A nanobody against a Fibrobacter DUF3791 protein

How can a binder cover exposed aromatic rings while satisfying the charged and polar groups around them? That was the problem posed by a mostly helical site on a DUF3791 domain-containing protein from an unclassified Fibrobacter. All structures and binding outcomes here were computed, and none came from an experiment.

The target sequence, possibly a single domain of the protein: MAVKCMSHDLDYRKTHLAVAAIENAALKLGVDSADLFARLQKYGIVKDGLFSFYEELHTQSLDWVSDFIIESLQNREAREV

The starting nanobody: EVQLVESGGGLVQAGGSLRLSCAASGFKENWAQLTWYRQAPGKEREWVAAISSKSRADYADSVKGRFTISRDNSKNTVYLQMNSLKPEDTAVYYCNVVTDGQNPPFAKYWGQGTQVTVSS

Predicted complex (target, then binder):
Amino acid sequence: MAVKCMSHDLDYRKTHLAVAAIENAALKLGVDSADLFARLQKYGIVKDGLFSFYEELHTQSLDWVSDFIIESLQNREAREV
Amino acid sequence: EVQLVESGGGLVQAGGSLRLSCAASGFKENWAQLTWYRQAPGKEREWVAAISSKSRADYADSVKGRFTISRDNSKNTVYLQMNSLKPEDTAVYYCNVVTDGQNPPFAKYWGQGTQVTVSS
């Protein structure tokens, strides 16, 4: 079995990081993860943050990545108030 | 438009200290994160330290305890205090900013780099 298909491995790693970071962020905030996902998608944080900046994020701890999305969400929601 | 300018590099003897600055201009939004990288000749670029929009810091193992990242929001500047420098810290140091904007929701910018040379 070849595990050398880099595009499939990379997409899996990106998805795994994103799911783990969002679930951890929901725990830290005390909210439902599906509701959090919807809020993050509204501002492009999943696609244009977690996925697009995987290389900048995956060397960091899970808590760093979760804090990245929490801080980004809070900053954007605060701008709407 | 966004510009990043690194400064503070130079030649220093082993055991010495330098403080690098990354001055940012042209953006009004929060930084999502600012990261210092370095690249020695013939080597791949290496992550060094990062600071979040809420001043949460993290460091590569090779610099923990010696380097401190901090920010001065009044000057829109991030610093890297480098103490107990070693010859292996010799590199060009780059700052990278990921912005937390609305359109685009995130963008990344790089400075031109500043040379740090540590002599034995």

Residues were numbered sequentially along each chain, not by an antibody scheme. Initially, the binder's CDR1 and CDR2 loops lay around target Trp64, Phe68 and Glu71, while CDR3 reached from target Phe53 to Arg76 and Arg79. Each step applied script-chosen mutations to the baseline, the best nanobody up to that point, and only a superior variant replaced it.

1. Arg56Ser with Pro104Asp decreased predicted affinity. Binder Arg56 had rested on target Trp64 and formed a salt bridge with Asp67, whereas binder Pro104 had no lasting contact. The variant could not be placed reliably. Losing the bridge may have outweighed any relief of repulsion from target Lys28.

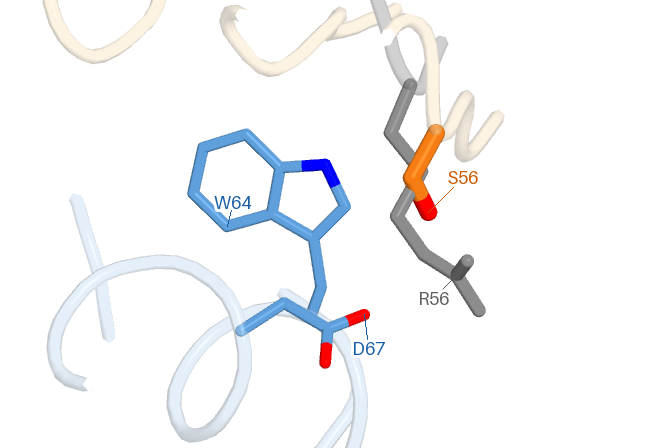
Arg56Ser, with the old side chain in gray, the new one in orange, and target Trp64 and Asp67 in blue. These views use one predicted model apiece and draw its polar contacts as dashes; the text counts only contacts that most of the models share.

2. Ile51Val with Asp58Glu increased predicted affinity greatly. Binder position 51 only grazed target Trp64 either way. Glu58 kept aspartate's packing on that ring and added hydrogen bonds to target Gln60 and Ser61, probably through its longer reach. Binder Trp47 and Arg56 also gained hydrogen bonds there. Both mutations entered the baseline.

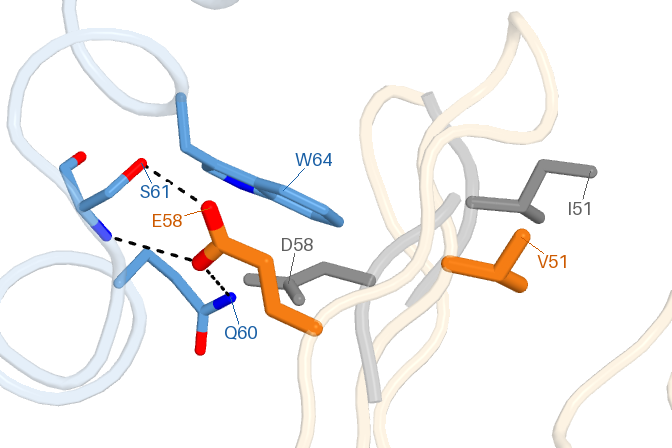
Asp58Glu and Ile51Val beside target Gln60, Ser61 and Trp64.

3. Pro105Tyr with Phe106Ile was predicted to be severely damaging. The backbone of binder Pro105 had hydrogen-bonded to target Arg76, and the ring at 106 had nestled among target Ile45, Asp48, Gly49, Phe53, Phe68, Ser72 and Arg76. No dependable complex emerged, but isoleucine may have fitted that space poorly.

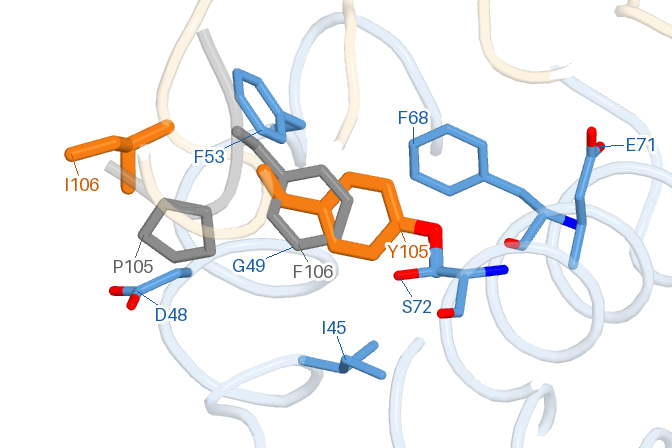
Phe106Ile and Pro105Tyr near target Ile45, Phe53 and Phe68.

4. Val98Pro with Ala107Leu was far inferior by the score. Binder Val98 had lain against target Phe53, Glu56 and Phe68, while binder Ala107 merely brushed the first of these. The new arrangement was uncertain. Proline could have distorted the backbone, or leucine could have crowded the loop.

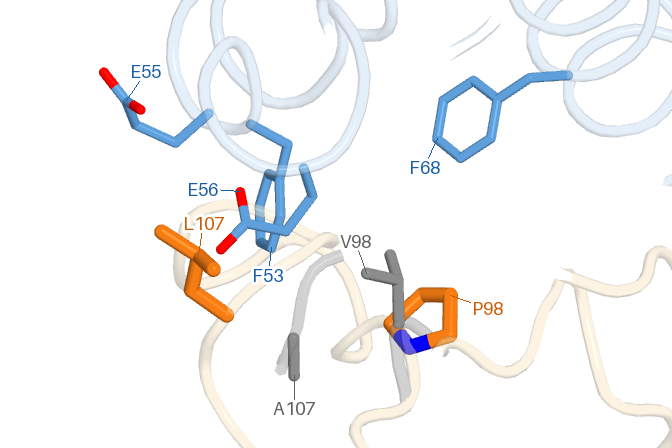
Val98Pro and Ala107Leu overlaid on the earlier pose, with target Phe53, Glu56 and Phe68.

5. With Glu58Ser, Asp100Arg and Phe106Tyr, predicted affinity fell steeply. The mutations shortened the side chain reaching target Gln60 and Ser61, reversed the charge paired with target Arg76, and added a hydroxyl to a closely packed ring. Any could have hurt, and the model offered no trustworthy placement.

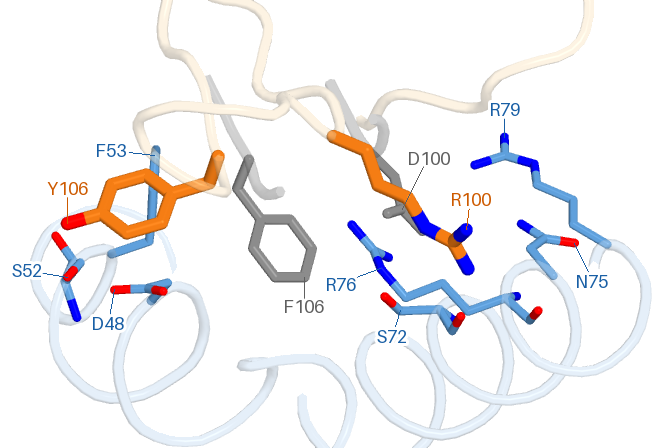
Phe106Tyr and Asp100Arg overlaid on the earlier pose, with target Phe53, Ser72 and Arg76.

6. Asn30Met with Gln102Tyr was inferior by the score. Binder Met30 gained a contact with target Asn75, and binder Tyr102 leaned on target Arg79 as glutamine had. Elsewhere, binder Trp47 and Glu58 lost their hydrogen bonds to target Gln60, which perhaps outweighed the added packing.

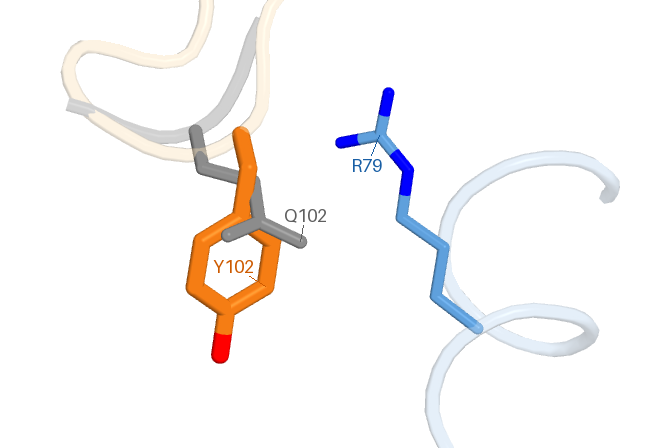
Gln102Tyr beside target Arg79.

7. Asn30Tyr with Phe106Thr sharply decreased predicted affinity. Binder Asn30 had no stable partner, so the likelier cause was exchanging the large ring against target Ile45 and Phe53 for a small, polar side chain. The variant's own contacts remained unresolved.

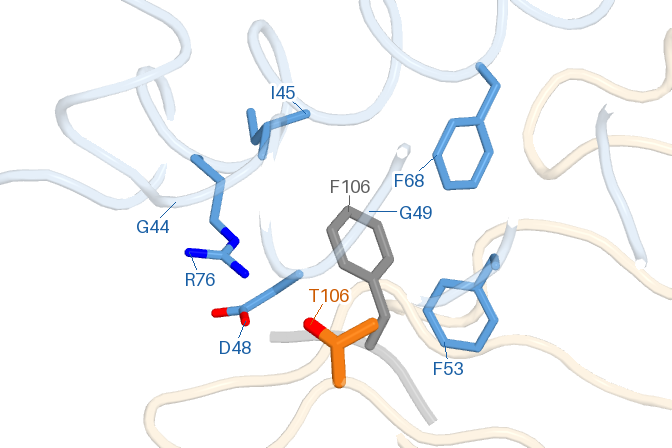
Phe106Thr among target Ile45, Gly49, Phe53 and Phe68.

8. Gln33Val with Val98Asn was predicted to be very damaging. Binder Gln33 had hydrogen-bonded to target Trp64 and the backbone of target Glu56, whereas valine held no steady contact. Binder Asn98 gained a hydrogen bond to target Glu56 but left target Phe68, and bonds to target Gln60 vanished. The new polar contacts apparently did not repay these losses.

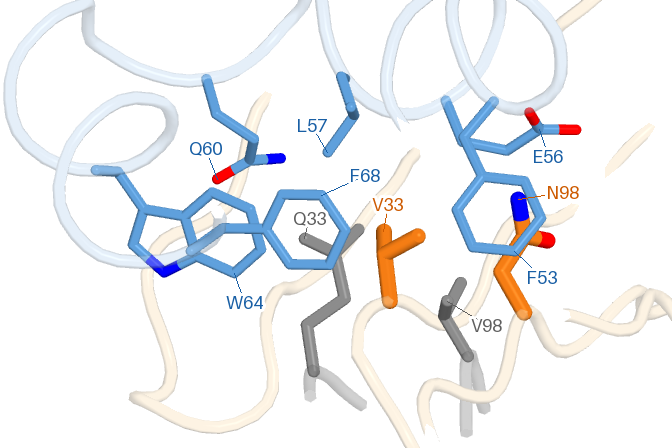
Val98Asn and Gln33Val with target Phe53, Glu56, Trp64 and Phe68.

9. Ala50Gly with Phe106Pro scored far below the baseline. Glycine removed the methyl group touching target Trp64, while proline removed the aromatic ring beside target Phe53 and constrained the backbone. Both plausibly cost packing, although no convincing binding geometry was found.

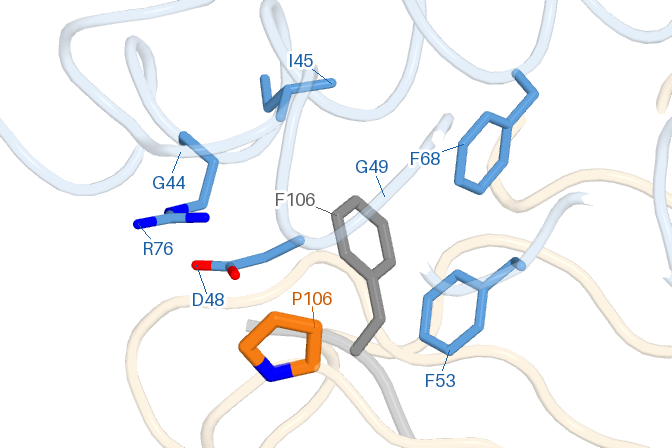
Phe106Pro among target Ile45, Phe53, Phe68 and Arg76.

10. Ser52Ile with Pro105Glu brought a large decrease in predicted affinity. Binder Ser52 had sat against target Trp64, where a branched side chain might not fit. Replacing proline might also have loosened the backbone that bonded to target Arg76. The modelled complex was too uncertain to check either idea.

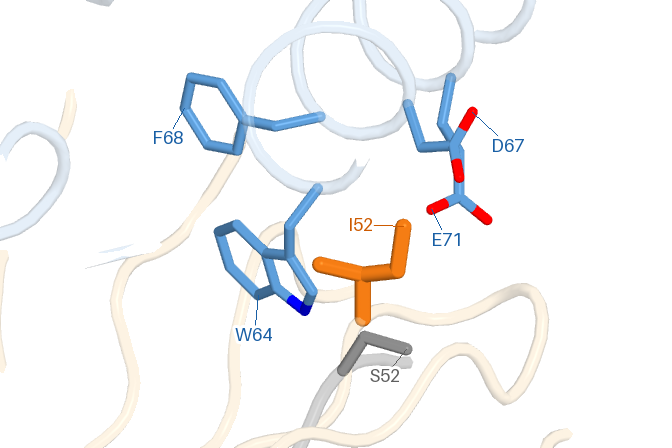
Ser52Ile near target Trp64, Asp67, Phe68 and Glu71.

11. Asp100Thr with Phe106Ala was predicted to be strongly damaging. Threonine could not keep the salt bridge to target Arg76, and alanine left only a methyl where a ring had met target Phe53 and its neighbours. The nanobody found no well-defined position, consistent with the loss of an anchor.

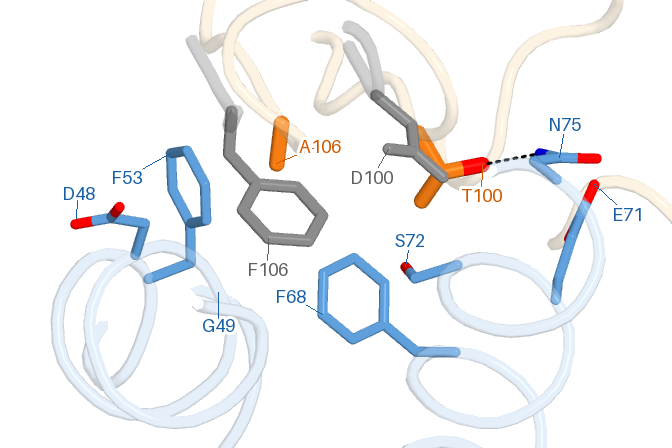
Phe106Ala and Asp100Thr with target Phe53, Phe68 and Ser72.

12. Gln33Phe with Pro105Arg was greatly inferior by the score. Binder Phe33 packed against target Glu56, Leu57, Trp64 and Phe68 but gave up glutamine's hydrogen bonds. Binder Arg105 formed a salt bridge with target Asp48, yet approached the like charge of target Arg76. Bonds to target Gln60 and Ser61 were also lost, so extra packing seemed a poor exchange for matched polar groups.

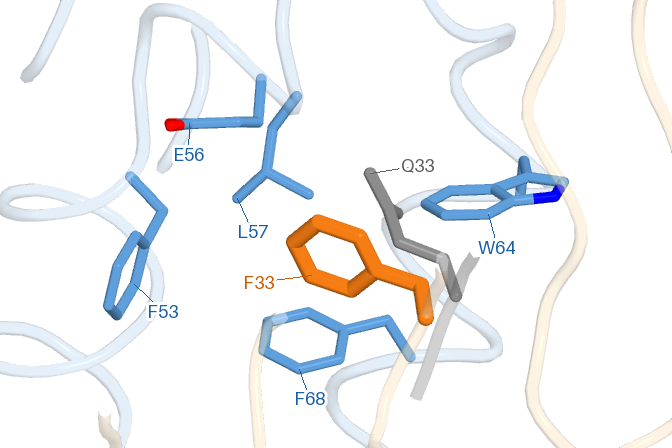
Gln33Phe with target Glu56, Leu57, Trp64 and Phe68.

13. After Ala32Leu, Lys54Gly and Pro104Asp, predicted affinity dropped heavily. Binder Leu32 added contact with target Glu71, position 54 lost its contact with that residue, and position 104 remained unengaged. Hydrogen bonds to target Gln60 and Arg76 disappeared elsewhere, suggesting a wider shift that could not be assigned to one mutation.

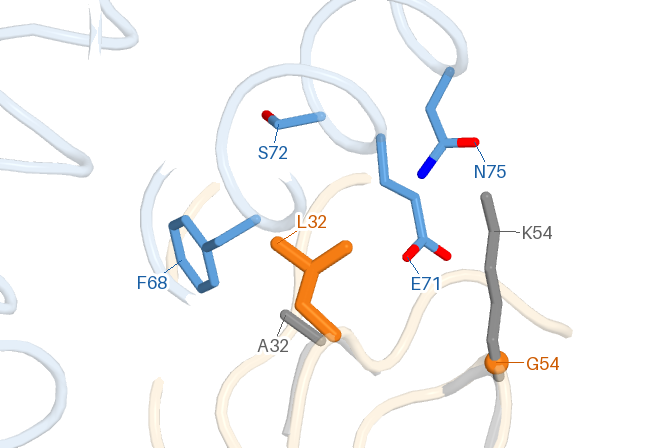
Ala32Leu and Lys54Gly near target Phe68 and Glu71.

14. Gln33Met, Arg56Trp and Lys108Leu together were predicted to be highly damaging. The original side chains had supplied hydrogen bonds around target Trp64 and salt bridges to target Asp67 and Glu56. Their more hydrophobic replacements presumably could not satisfy those partners, and no credible docking resulted.

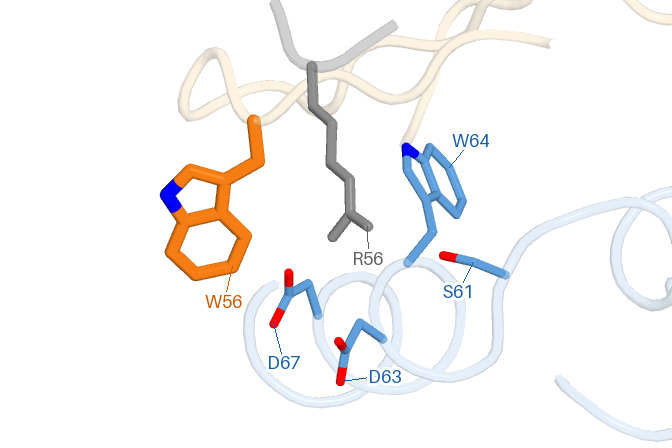
Arg56Trp beside target Ser61, Asp63, Trp64 and Asp67.

15. With Val51Ile, Ala57Thr and Glu58Asn, predicted affinity increased. Binder positions 51 and 57 only skimmed target Trp64, before and after. Binder Asn58 kept the packing on that ring and a hydrogen bond to target Gln60, but released target Ser61. Binder Gln33 gained packing on target Glu56, and binder Lys108 bonded to the backbone of target Ser52. With other contacts lost, the reason for the gain was unclear. This became the baseline, restoring the original Ile51.

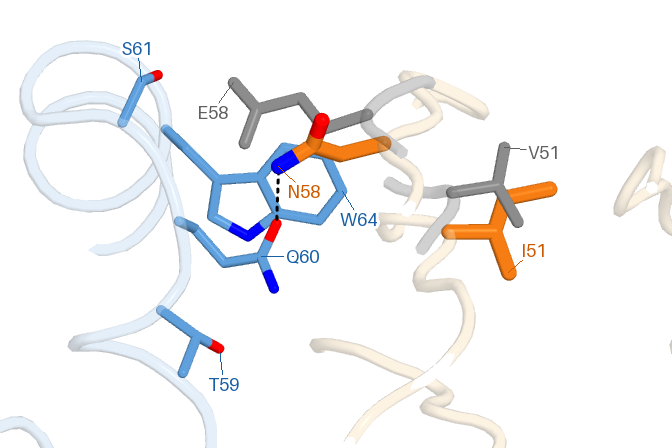
Glu58Asn and Val51Ile with target Thr59, Gln60, Ser61 and Trp64.

16. Asp100Asn with Pro104Asp was predicted to be advantageous. Binder Asn100 surrendered the salt bridge to target Arg76 but kept a hydrogen bond to target Ser72, adding another to Glu71, packing on Phe68, and backbone bonds to Asn75 and Arg76. An amide can donate a hydrogen bond to glutamate, which may explain the fit. Binder Asp104 took over from Pro105 in bonding through its backbone to target Arg76. It had also appeared in the inferior variants of steps 1 and 13, so its own value was uncertain. Both mutations were carried forward.

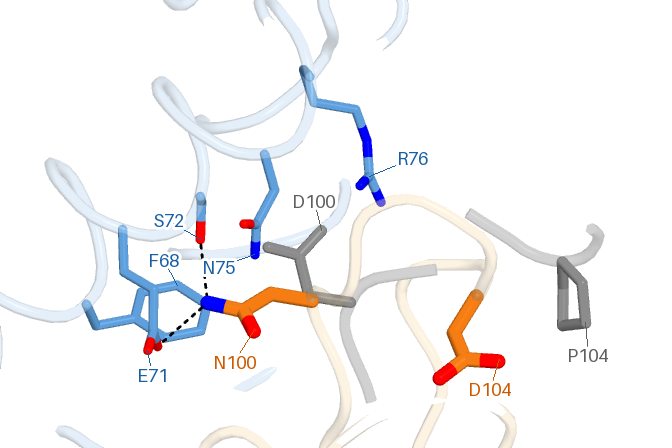
Asp100Asn and Pro104Asp with target Glu71, Ser72, Asn75 and Arg76.

17. Ala50Tyr with Ser53Lys was far inferior by the score. Binder Ala50 had fitted against target Trp64, and binder Ser53 had hydrogen-bonded to target Glu71. Although lysine offered a complementary charge, the larger side chains may have crowded this close approach. Their placement could not be established.

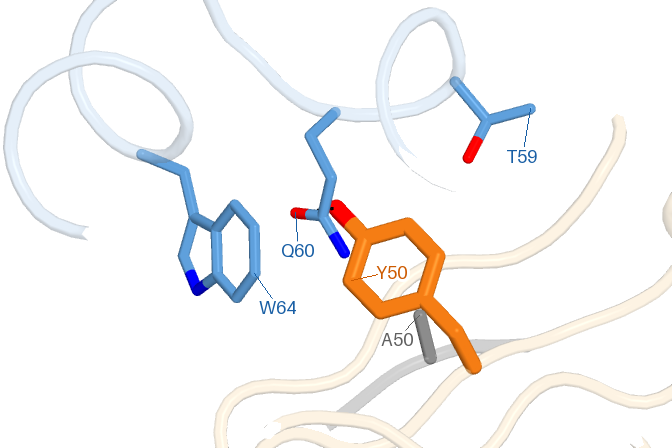
Ala50Tyr near target Thr59, Gln60 and Trp64.

18. Arg56Tyr, Thr99Arg and Phe106Tyr decreased predicted affinity greatly. Binder Tyr56 still touched target Trp64 but lacked the salt bridge to Asp67, and position 99 stayed peripheral. Binder Tyr106 lost contact with target Ser72 and Arg76, and the CDR3 backbone bonds to that arginine disappeared. A displaced loop and the missing bridge were both plausible causes.

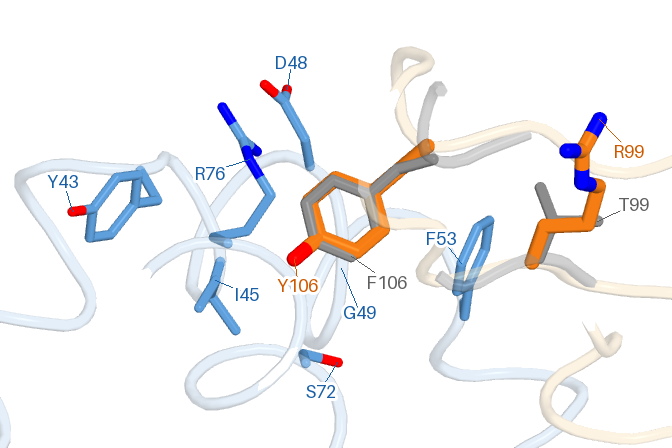
Phe106Tyr and Thr99Arg with target Ile45, Phe53, Ser72 and Arg76.

19. Asn100Asp with Gln102Glu was predicted to be severely damaging. The new acids formed salt bridges with target Arg76 and Arg79. However, hydrogen bonds to target Glu71, Asn75 and Ala78 were lost, as were bonds from the binder's backbone to both arginines. The network around the neutral amides apparently suited this helix better than charge pairing did.

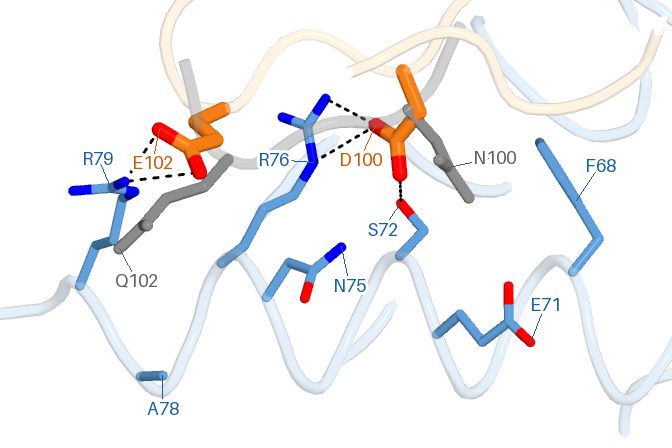
Asn100Asp and Gln102Glu with target Glu71, Asn75, Arg76 and Arg79.

The best design was the baseline from step 16, far superior to the start by the score and with a confidently predicted interface. Its net mutations were Ala57Thr, Asp58Asn, Asp100Asn and Pro104Asp.

Its sequence: EVQLVESGGGLVQAGGSLRLSCAASGFKENWAQLTWYRQAPGKEREWVAAISSKSRTNYADSVKGRFTISRDNSKNTVYLQMNSLKPEDTAVYYCNVVTNGQNDPFAKYWGQGTQVTVSS

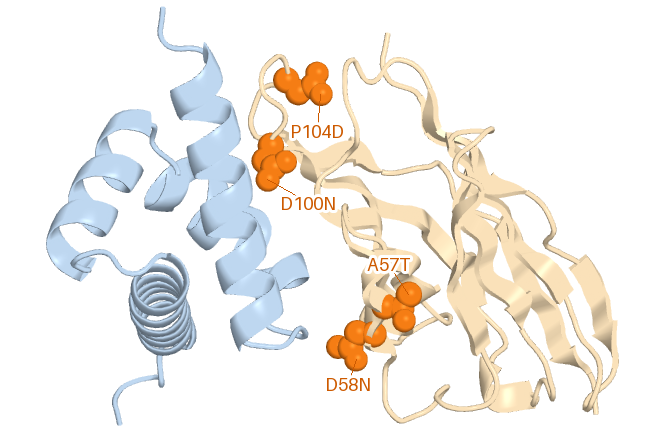
The final complex, with the target in pale blue, the binder in pale orange, and side chains differing from the start as orange spheres.

So what did this target want? Mutations always came in groups, so each preference remained an inference. In CDR3, the predictions favored binder Phe106 against target Ile45, Gly49 and Phe53, with binder Val98 packing nearby and binder Lys108 paired with target Glu56. They favored neutral amides at binder positions 100 and 102, in a loop whose backbone could hydrogen-bond to target Arg76 and Arg79.

Around target Trp64, they favored the binder's hydrogen-bonding Gln33 and small side chains at 50, 52 and 53. Binder Arg56 supplied the positive charge for target Asp67, and binder position 58 did best in designs where it hydrogen-bonded to target Gln60, as asparagine or glutamate.

The predictions argued against replacing binder Phe106, even with tyrosine, against adding bulk beside target Trp64, and against trading matched polar groups for hydrophobic ones. They also disfavored new salt bridges gained at the expense of an existing hydrogen-bond network.